The target is an XRE-family transcriptional regulator from Ammonifex degensii, or possibly one domain of it: MKLTRLKLLRLRRGLTCAEVARKLGYQRTYLSAIENGSVRAGEALRKTLAHFFACGEHELFDESGYARPE

The starting binder is a nanobody, numbered sequentially along its chain: QVQLVESGGGPVEAGGSLRLSCAASGRLGRNFPMAWFRQAPGKEREFLSVLVWSTGRTSIADSVKGRFTMSRDPAKITVYLQMNGLKPEDTAVYYCAAFNDDDGDDDDGGGDSRDWGQGTQVTVSS

Here is the predicted structure of the unmutated complex.
């Protein structure tokens, strides 16, 4: 398991993965896999997360749609 | 749930140092970040640092980088916040948090959880 930029942003806000998933309308296990870099994030989710955390998609995800390591 | 007990707060003069401790007990997963936050009266809670227990890796907020460091004692399930060069602006209640992140792990705690300590007051006089 690795610390990704996405996971760090969530932890900095003091939020659980379940809380973020609920707010955004996604399954918790899917979001967990995305933030740990195990599963590719689709375009819609990448945009949604970038807006939620107020940053650019490229700060969170690589060109293939995987969460970038911290 | 995880029980968290902070200690080490108190009054200190500007320029001084304190080391805060947070001892964890109870049900912990294999992979639980622990973090320090603080909250001054009338202000929003501010993130200070996080430590990933499995690796010992830390991330420190830019506002305190170079003055604060976070560490652990794995034998005691305890994390520390070493605070140097303290300023009156550091006056706050300091909170420890533990996150039981579910990385597909099916622990007895169920899904994700977050527990807070009671807080310890740090007061920096000028």
């Amino acid at each position: 398991m690795k610390l990704t930029r996405l996971k760090l942003l969530r932890l900095r806000r003091g939020l659980t993965c379940a809380e973020v998933a609920r707010k955004l309308g996604y399954q918790r296990t899917y979001l967990s896999a995305i933030e740990n870099g195990s599963v590719r994030a689709g375009e819609a989710l990448r945009k949604t997360l970038a807006h939620f955390f107020a940053c650019g998609e490229h700060e969170l995800f690589d060109e293939s749609g995987y969460a970038r390591p911290e | 749930q995880v029980q968290l007990v902070e200690s080490g707060g108190g009054p200190v003069e500007a320029g001084g140092s304190l080391r805060l401790s947070c001892a964890a007990s109870g049900r912990l997963g294999r992979n639980f970040p622990m973090a320090w936050f603080r909250q001054a009266p009338g202000k929003e809670r501010e993130f200070l640092s996080v430590l990933v227990w499995s690796t010992g890796r830390t991330s420190i907020a830019d506002s305190v980088k170079g003055r604060f460091t976070m560490s652990r004692d794995p034998a005691k399930i305890t994390v520390y916040l070493q605070m140097n060069g303290l300023k009156p602006e550091d006056t706050a209640v300091y909170y420890c948090a533990a996150f039981n992140d579910d990385d597909g792990d099916d622990d007895d705690g169920g899904g994700d959880s977050r527990d807070w300590g009671q807080g310890t007051q740090v007061t920096v006089s000028s």

The site is largely helical. It runs from the target's M1 and L3 through K7, L8 and the stretch from R10 to E19, and takes in R28, T29, S32, E35 and E70. All structures here are models, and every outcome is predicted from them, not measured. Each round mutates the best design so far, called the template.

## Round 1: P33V

The binder's P33, in CDR1, rests against target L11. With valine there, the modelled interface improves, and P33V enters the template. V33 only grazes L11, so the contacts do not explain the gain.

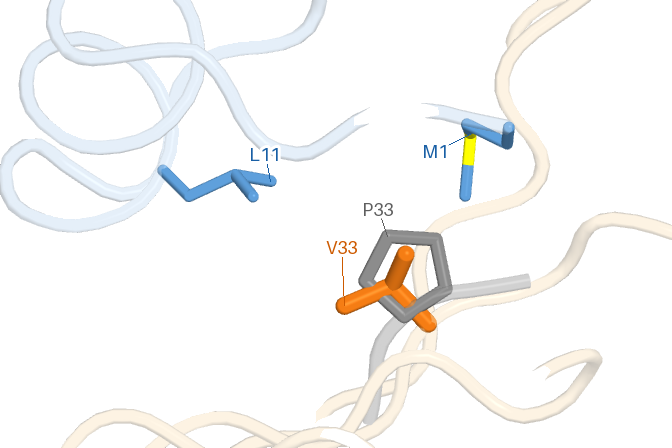
P33V near target M1 and L11, with the old side chain gray, the new one orange and target residues blue. Throughout, dashed lines are the polar contacts of just the one model drawn; some don't hold up in repeat predictions, and the text doesn't count them.

## Round 2: G29F, F99Y, S113E, R114T

In CDR3, F99 packs against target L11 and G14, and S113 brushes T16. R114 hydrogen-bonds to the target's G14 backbone, lies against T16 and forms a salt bridge with E19. G29, in CDR1, has no steady partner.

The variant is a poorer predicted binder. Y99 adds a hydrogen bond to the L11 backbone, while T114 hydrogen-bonds to G14 and E19 but cannot form a salt bridge. Elsewhere, packing against target L3, L8 and R28 is lost, which may outweigh the new bonds.

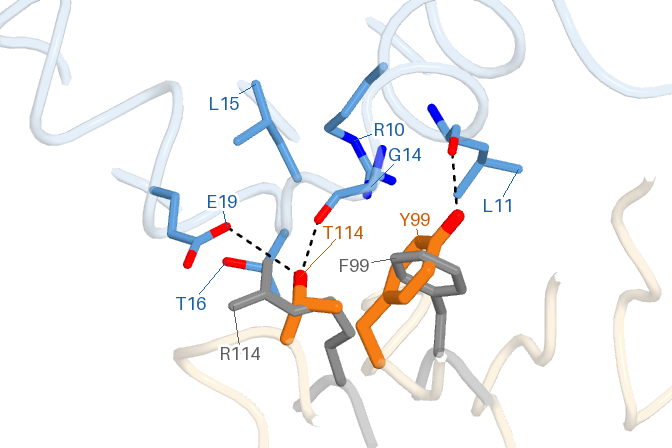
F99Y and R114T beside target L11, G14, T16 and E19.

## Round 3: R114V

Valine alone replaces the arginine that meets target G14, T16 and E19. The mutation is predicted to be tolerated, and the template stands. V114 keeps only the packing on T16, suggesting that the salt bridge is dispensable here.

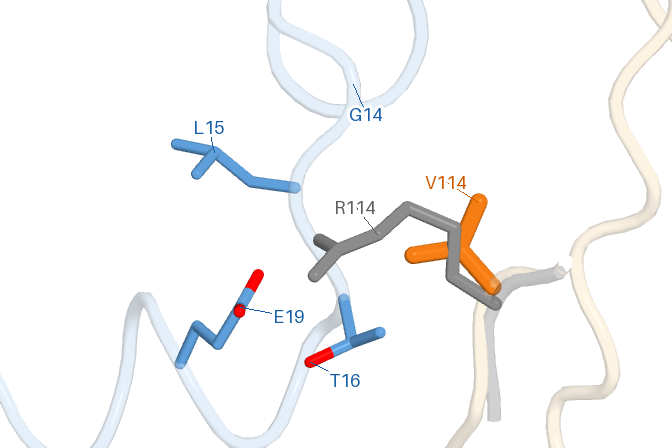
R114V with target G14, L15, T16 and E19.

## Round 4: S59R, F99P, D106E, D112G

S59, in CDR2, touches target L8 and hydrogen-bonds to E70, and F99 covers L11 and G14. In CDR3, the D106 backbone bonds to target R28, while D112 pairs with R28 and bonds to the backbone of C17 and A18.

The set is predicted to be severely damaging, leaving no reliable docked arrangement. Removing an aromatic ring and a charge pair together is a plausible cause, though no single mutation can be blamed.

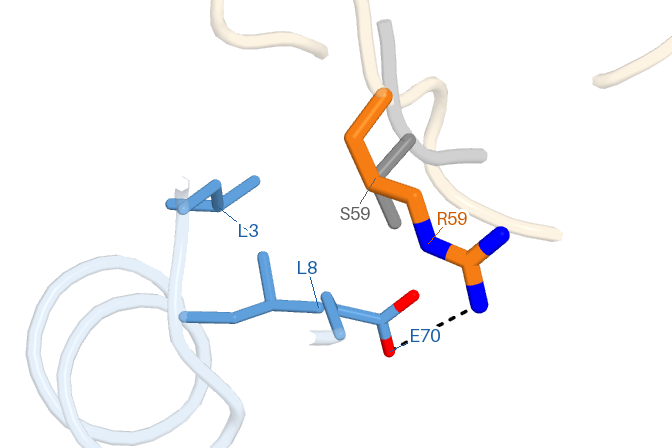
S59R near target L3, L8 and E70.

## Round 5: S54K, D101R

S54, in CDR2, grazes target M1. D101, in CDR3, forms a salt bridge with target R10 but sits near the like-charged E35.

Predicted binding is about the same, so the template stays. The nanobody shifts, and neither new residue finds a steady partner. Reversing the charge may trade away attraction to R10 for relief from E35.

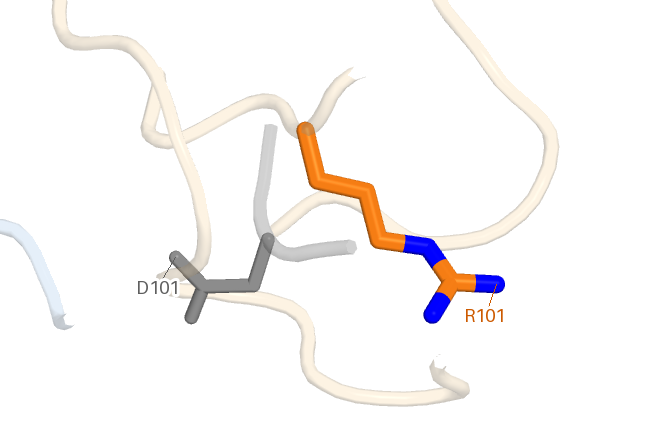
D101R, with the old binder laid onto the new pose and no target residue close enough to draw.

## Round 6: F99S, R114T

These CDR3 mutations replace the ring over target L11 and G14 and the arginine reaching E19. The modelled interface deteriorates sharply, and no convincing pose emerges. Since valine is tolerated at 114, suspicion falls on shrinking F99 to a polar serine, but threonine may contribute.

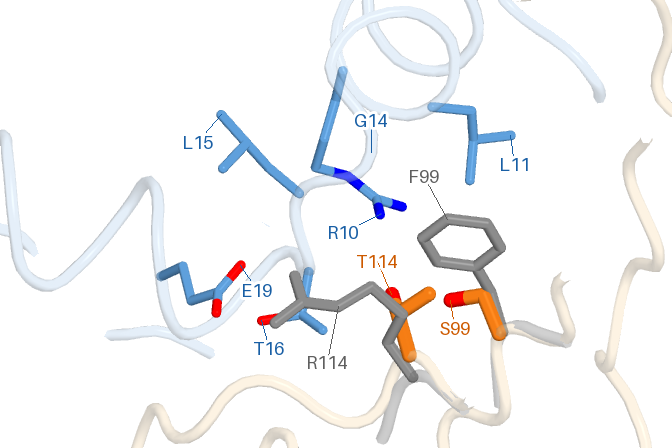
F99S and R114T laid onto the earlier design's pose, near target L11, G14 and E19.

## Round 7: G29F, S113E

The binder's G29 has no steady contact, and S113 just reaches target T16. The pair is predicted to be neutral and is not kept. F29 remains unpartnered and E113 still skims T16, although D112 stops packing against target R28. This points to F99Y, R114T or both as the trouble in round 2.

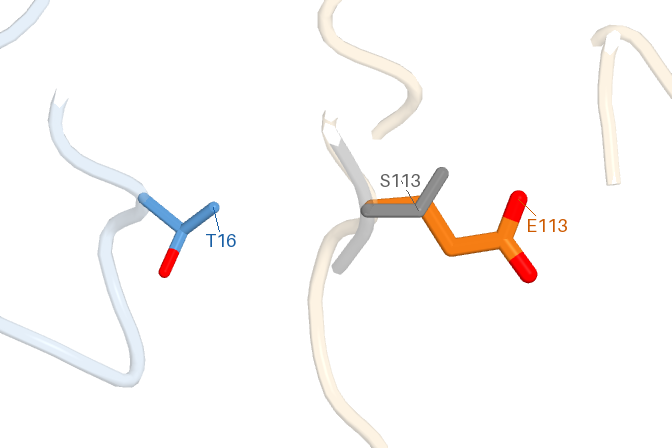
S113E beside target T16.

## Round 8: R57I, R114K

R57, in CDR2, forms a salt bridge with target E70, and R114 engages G14, T16 and E19. The modelled interface is no better or worse, leaving the template unchanged. Lysine, also long and positive, reproduces the arginine's contacts. I57 loses E70, perhaps offset by a new bond from the binder's D102 backbone to target R28.

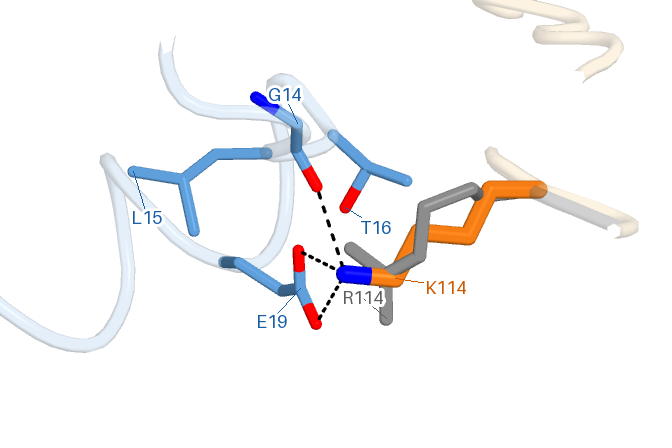
R114K with target G14, T16 and E19.

## Round 9: R114H

Histidine now replaces R114, the partner of target G14, T16 and E19. This single mutation is predicted to be strongly damaging. H114 keeps the G14 bond and T16 packing but loses the salt bridge. Valine loses it too without harm, so the contacts are an incomplete explanation; a rigid ring may simply fit poorly.

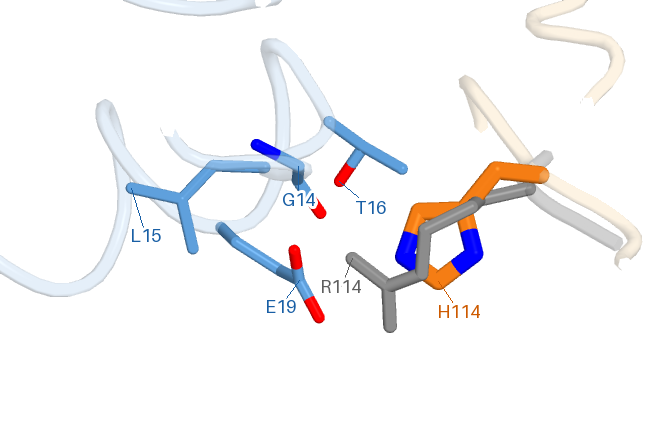
R114H with target G14, T16 and E19.

## Round 10: G29F, D101E, G109D, D112S

G29 and CDR3's G109 lack steady contacts. D101 pairs with target R10, and D112 engages C17, A18 and R28.

The result is a better predicted binder, and all four mutations join the template. The longer E101 keeps R10 and reaches the C17 backbone, though it remains near E35. S112 holds A18 but gives up C17 and R28, D109 brushes A18, and the binder's D107 gains a hydrogen bond to target T29. Glutamate's extra reach may help, but its effect is not isolated.

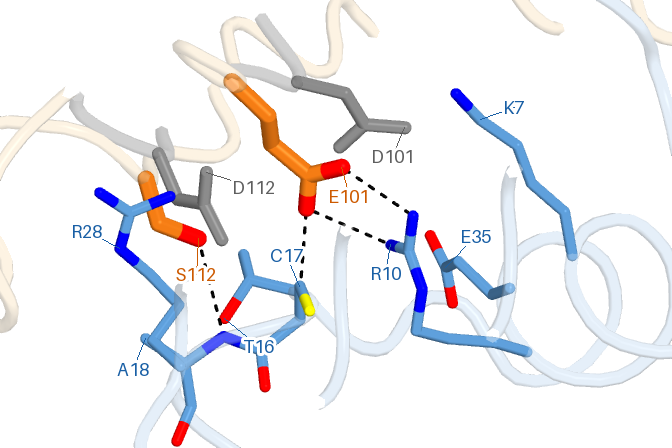
D112S and D101E among target K7, R10, C17, A18, R28 and E35.

## Round 11: N31S, D102G, D107S, R114W

N31, in CDR1, lies against target M1. In CDR3, the D102 backbone bonds to target R28, D107 bonds to T29, and R114 spans G14 to E19.

Predicted binding is far poorer, with no dependable pose. A bulky ring at 114 echoes the histidine result, although the other mutations could share the blame.

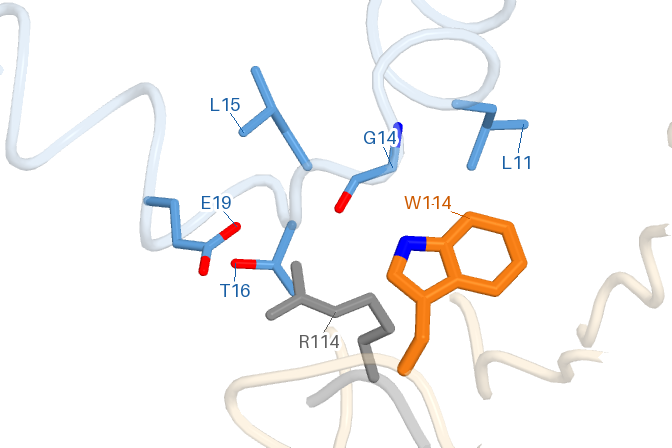
R114W near target G14, T16 and E19.

## Round 12: F99M, R114T

F99 now packs against target L11, G14 and L15, while R114 retains its usual partners. The modelled interface deteriorates badly. M99 touches only L11, T114 scarcely meets the target, and framework F37 loses target G14 as S112 loses its bond to A18. Methionine is hydrophobic, but probably cannot replace a broad, flat ring, at least alongside T114.

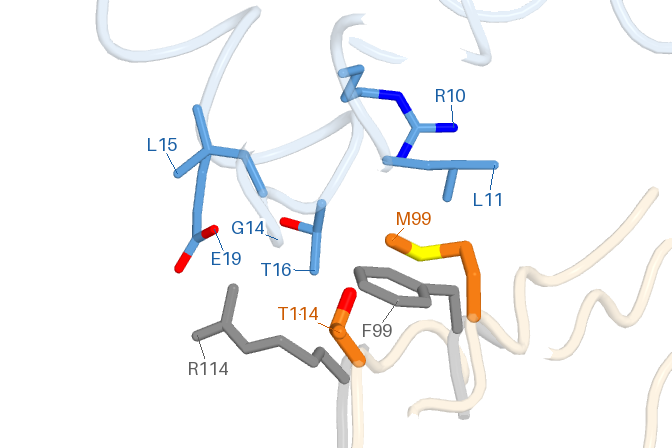
F99M and R114T near target L11, G14, L15 and E19.

## Round 13: T58N, E101K, D103N, D105S

E101 binds target R10 and C17. CDR2's T58 and CDR3's D103 and D105 only skim target E70, S32 and T29, respectively.

The combination is predicted to be damaging. The nanobody shifts, none of the new residues holds a steady contact, and bonds to target T29 and A18 disappear. Lysine near R10 is a suspect, though round 5 shows that a positive charge at 101 is not always costly.

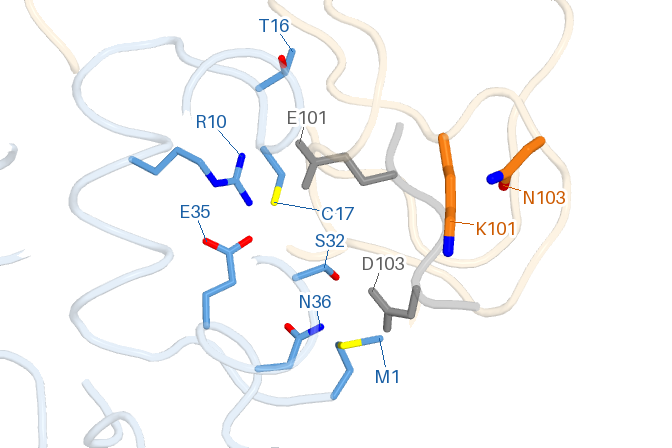
E101K and D103N near target R10, C17, S32 and E35.

## Round 14: G110E, S113T

In CDR3, G110 has no steady partner and S113 brushes target T16. Predicted binding hardly changes, and neither mutation is retained. E110 and T113 engage no more than their predecessors. The binder's S112 gains target C17 and R28 while D107 loses T29, possibly an even exchange.

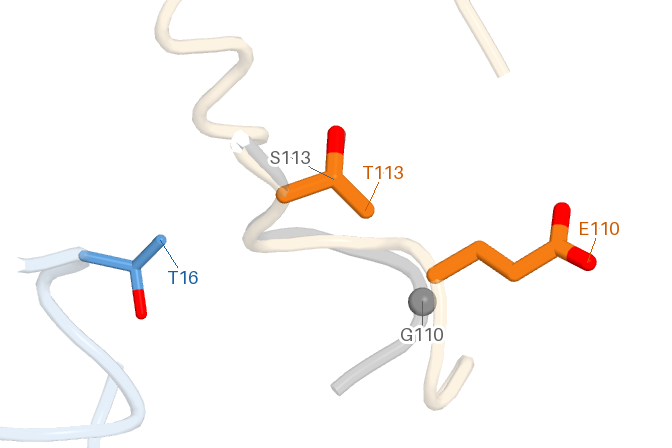
S113T and G110E with target T16.

## Round 15: D103Q, D108W

These CDR3 aspartates make glancing contact with target S32 and R28, respectively. The pair is predicted to be tolerated but is not adopted. Q103 has no steady partner, W108 only grazes R28, and the bond to target T29 lapses. Both positions seem peripheral enough to accept quite different chemistry.

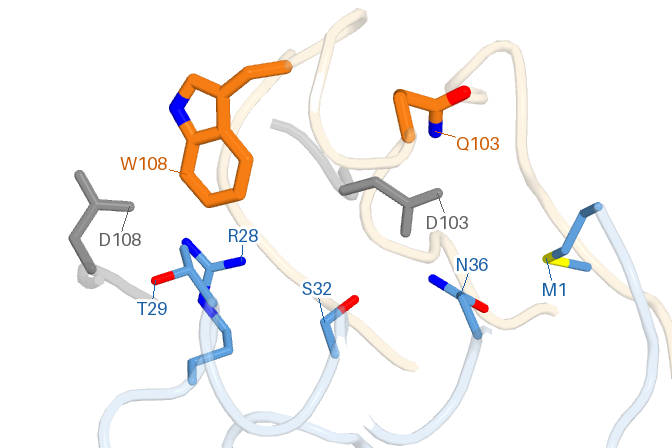
D103Q and D108W near target R28, T29 and S32.

## Round 16: V52Y, D102L, D107V, G111Y

V52, in CDR2, packs against target M1 and L3. In CDR3, the D102 backbone bonds to target R28, D107 bonds to T29, and G111 skims R28.

This variant is a poorer predicted binder. Y52 exchanges M1 for L11, V107 loses T29, and the R28 contacts persist. The T29 bond has vanished harmlessly before, so added bulk or lost negative charge seems a likelier cause.

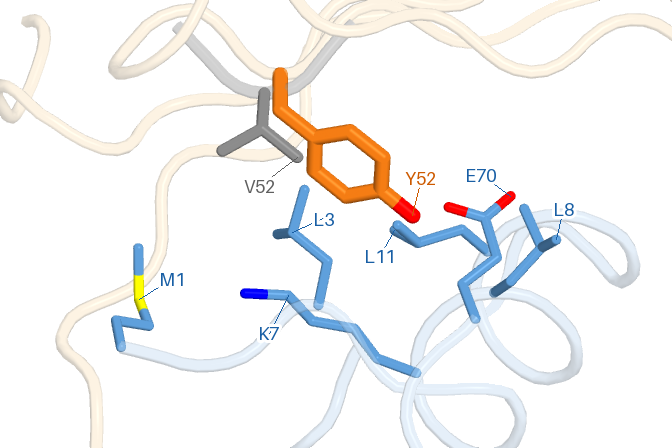
V52Y among target M1, L3 and L11.

## Round 17: N31D, T55I, D102N, R114Y

N31 rests on target M1, which CDR2's T55 also brushes. The D102 backbone bonds to target R28, and R114 engages G14, T16 and E19.

The modelled interface deteriorates markedly. The first three positions keep their contacts, but Y114 merely packs against G14. F99 loses G14, and bonds to target T29 and A18 go too. Again, a ring at 114 appears to disturb its neighbours.

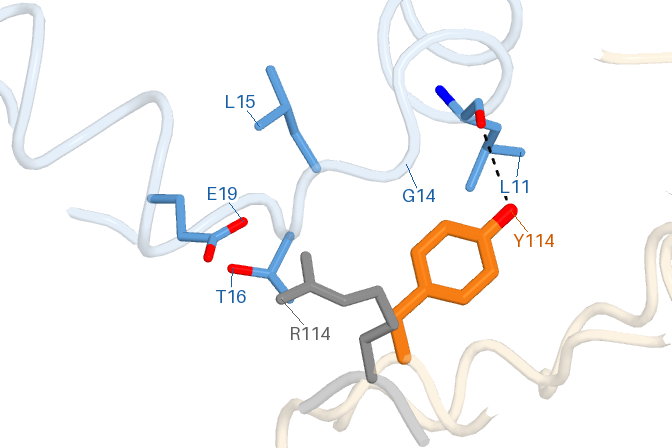
R114Y near target G14, T16 and E19.

## Round 18: S59N, D103N

S59 touches target L8 and hydrogen-bonds to E70, while D103 grazes S32. The pair is predicted to be advantageous and enters the template.

N59 keeps both partners and adds a hydrogen bond to target R12, which its longer amide is suited to reach. N103 has no steady contact. The binder's G111 gains backbone bonds to target C17 and A18, as D107 and S112 lose their hydrogen bonds to T29 and A18. N59 offers the more direct explanation, but it is not tested alone.

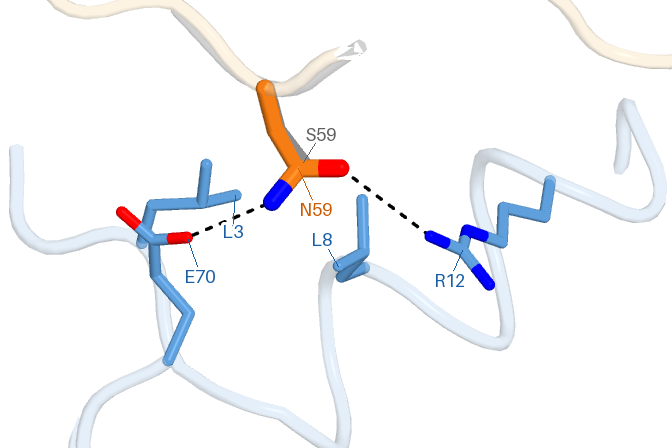
S59N among target L3, L8, R12 and E70.

## What the predictions favor

The best design, a far better predicted binder than the start, carries G29F, P33V, S59N, D101E, D103N, G109D and D112S: QVQLVESGGGPVEAGGSLRLSCAASGRLFRNFVMAWFRQAPGKEREFLSVLVWSTGRTNIADSVKGRFTMSRDPAKITVYLQMNGLKPEDTAVYYCAAFNEDNGDDDDDGGSSRDWGQGTQVTVSS

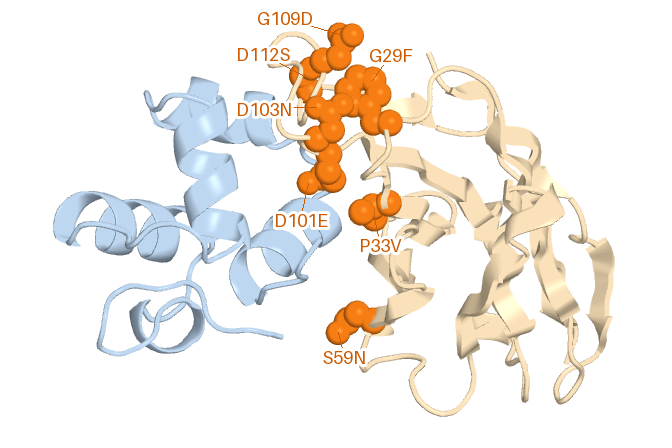
The final complex, with the target pale blue, the binder pale orange and side chains that differ from the start as orange spheres.

The predictions favor hydrophobic cover for the target's L11, R12 and G14, supplied by the binder's F99 and framework F37 and F47, with compact valines at 33 and 52 near target M1. Around these, an amide at 59 links target R12 and E70, and glutamate at 101 pairs with K7 and R10. Binder D102 meets target R28 and S32, and the G111 backbone bonds to C17 and A18. At 114, arginine or lysine reaches target G14 and E19, although valine is tolerated.

Avoid rings at 114, and be wary of replacing F99: every variant doing so has poorer predicted binding, though always with other mutations present. Binder positions 103, 108, 110 and 113 appear more forgiving.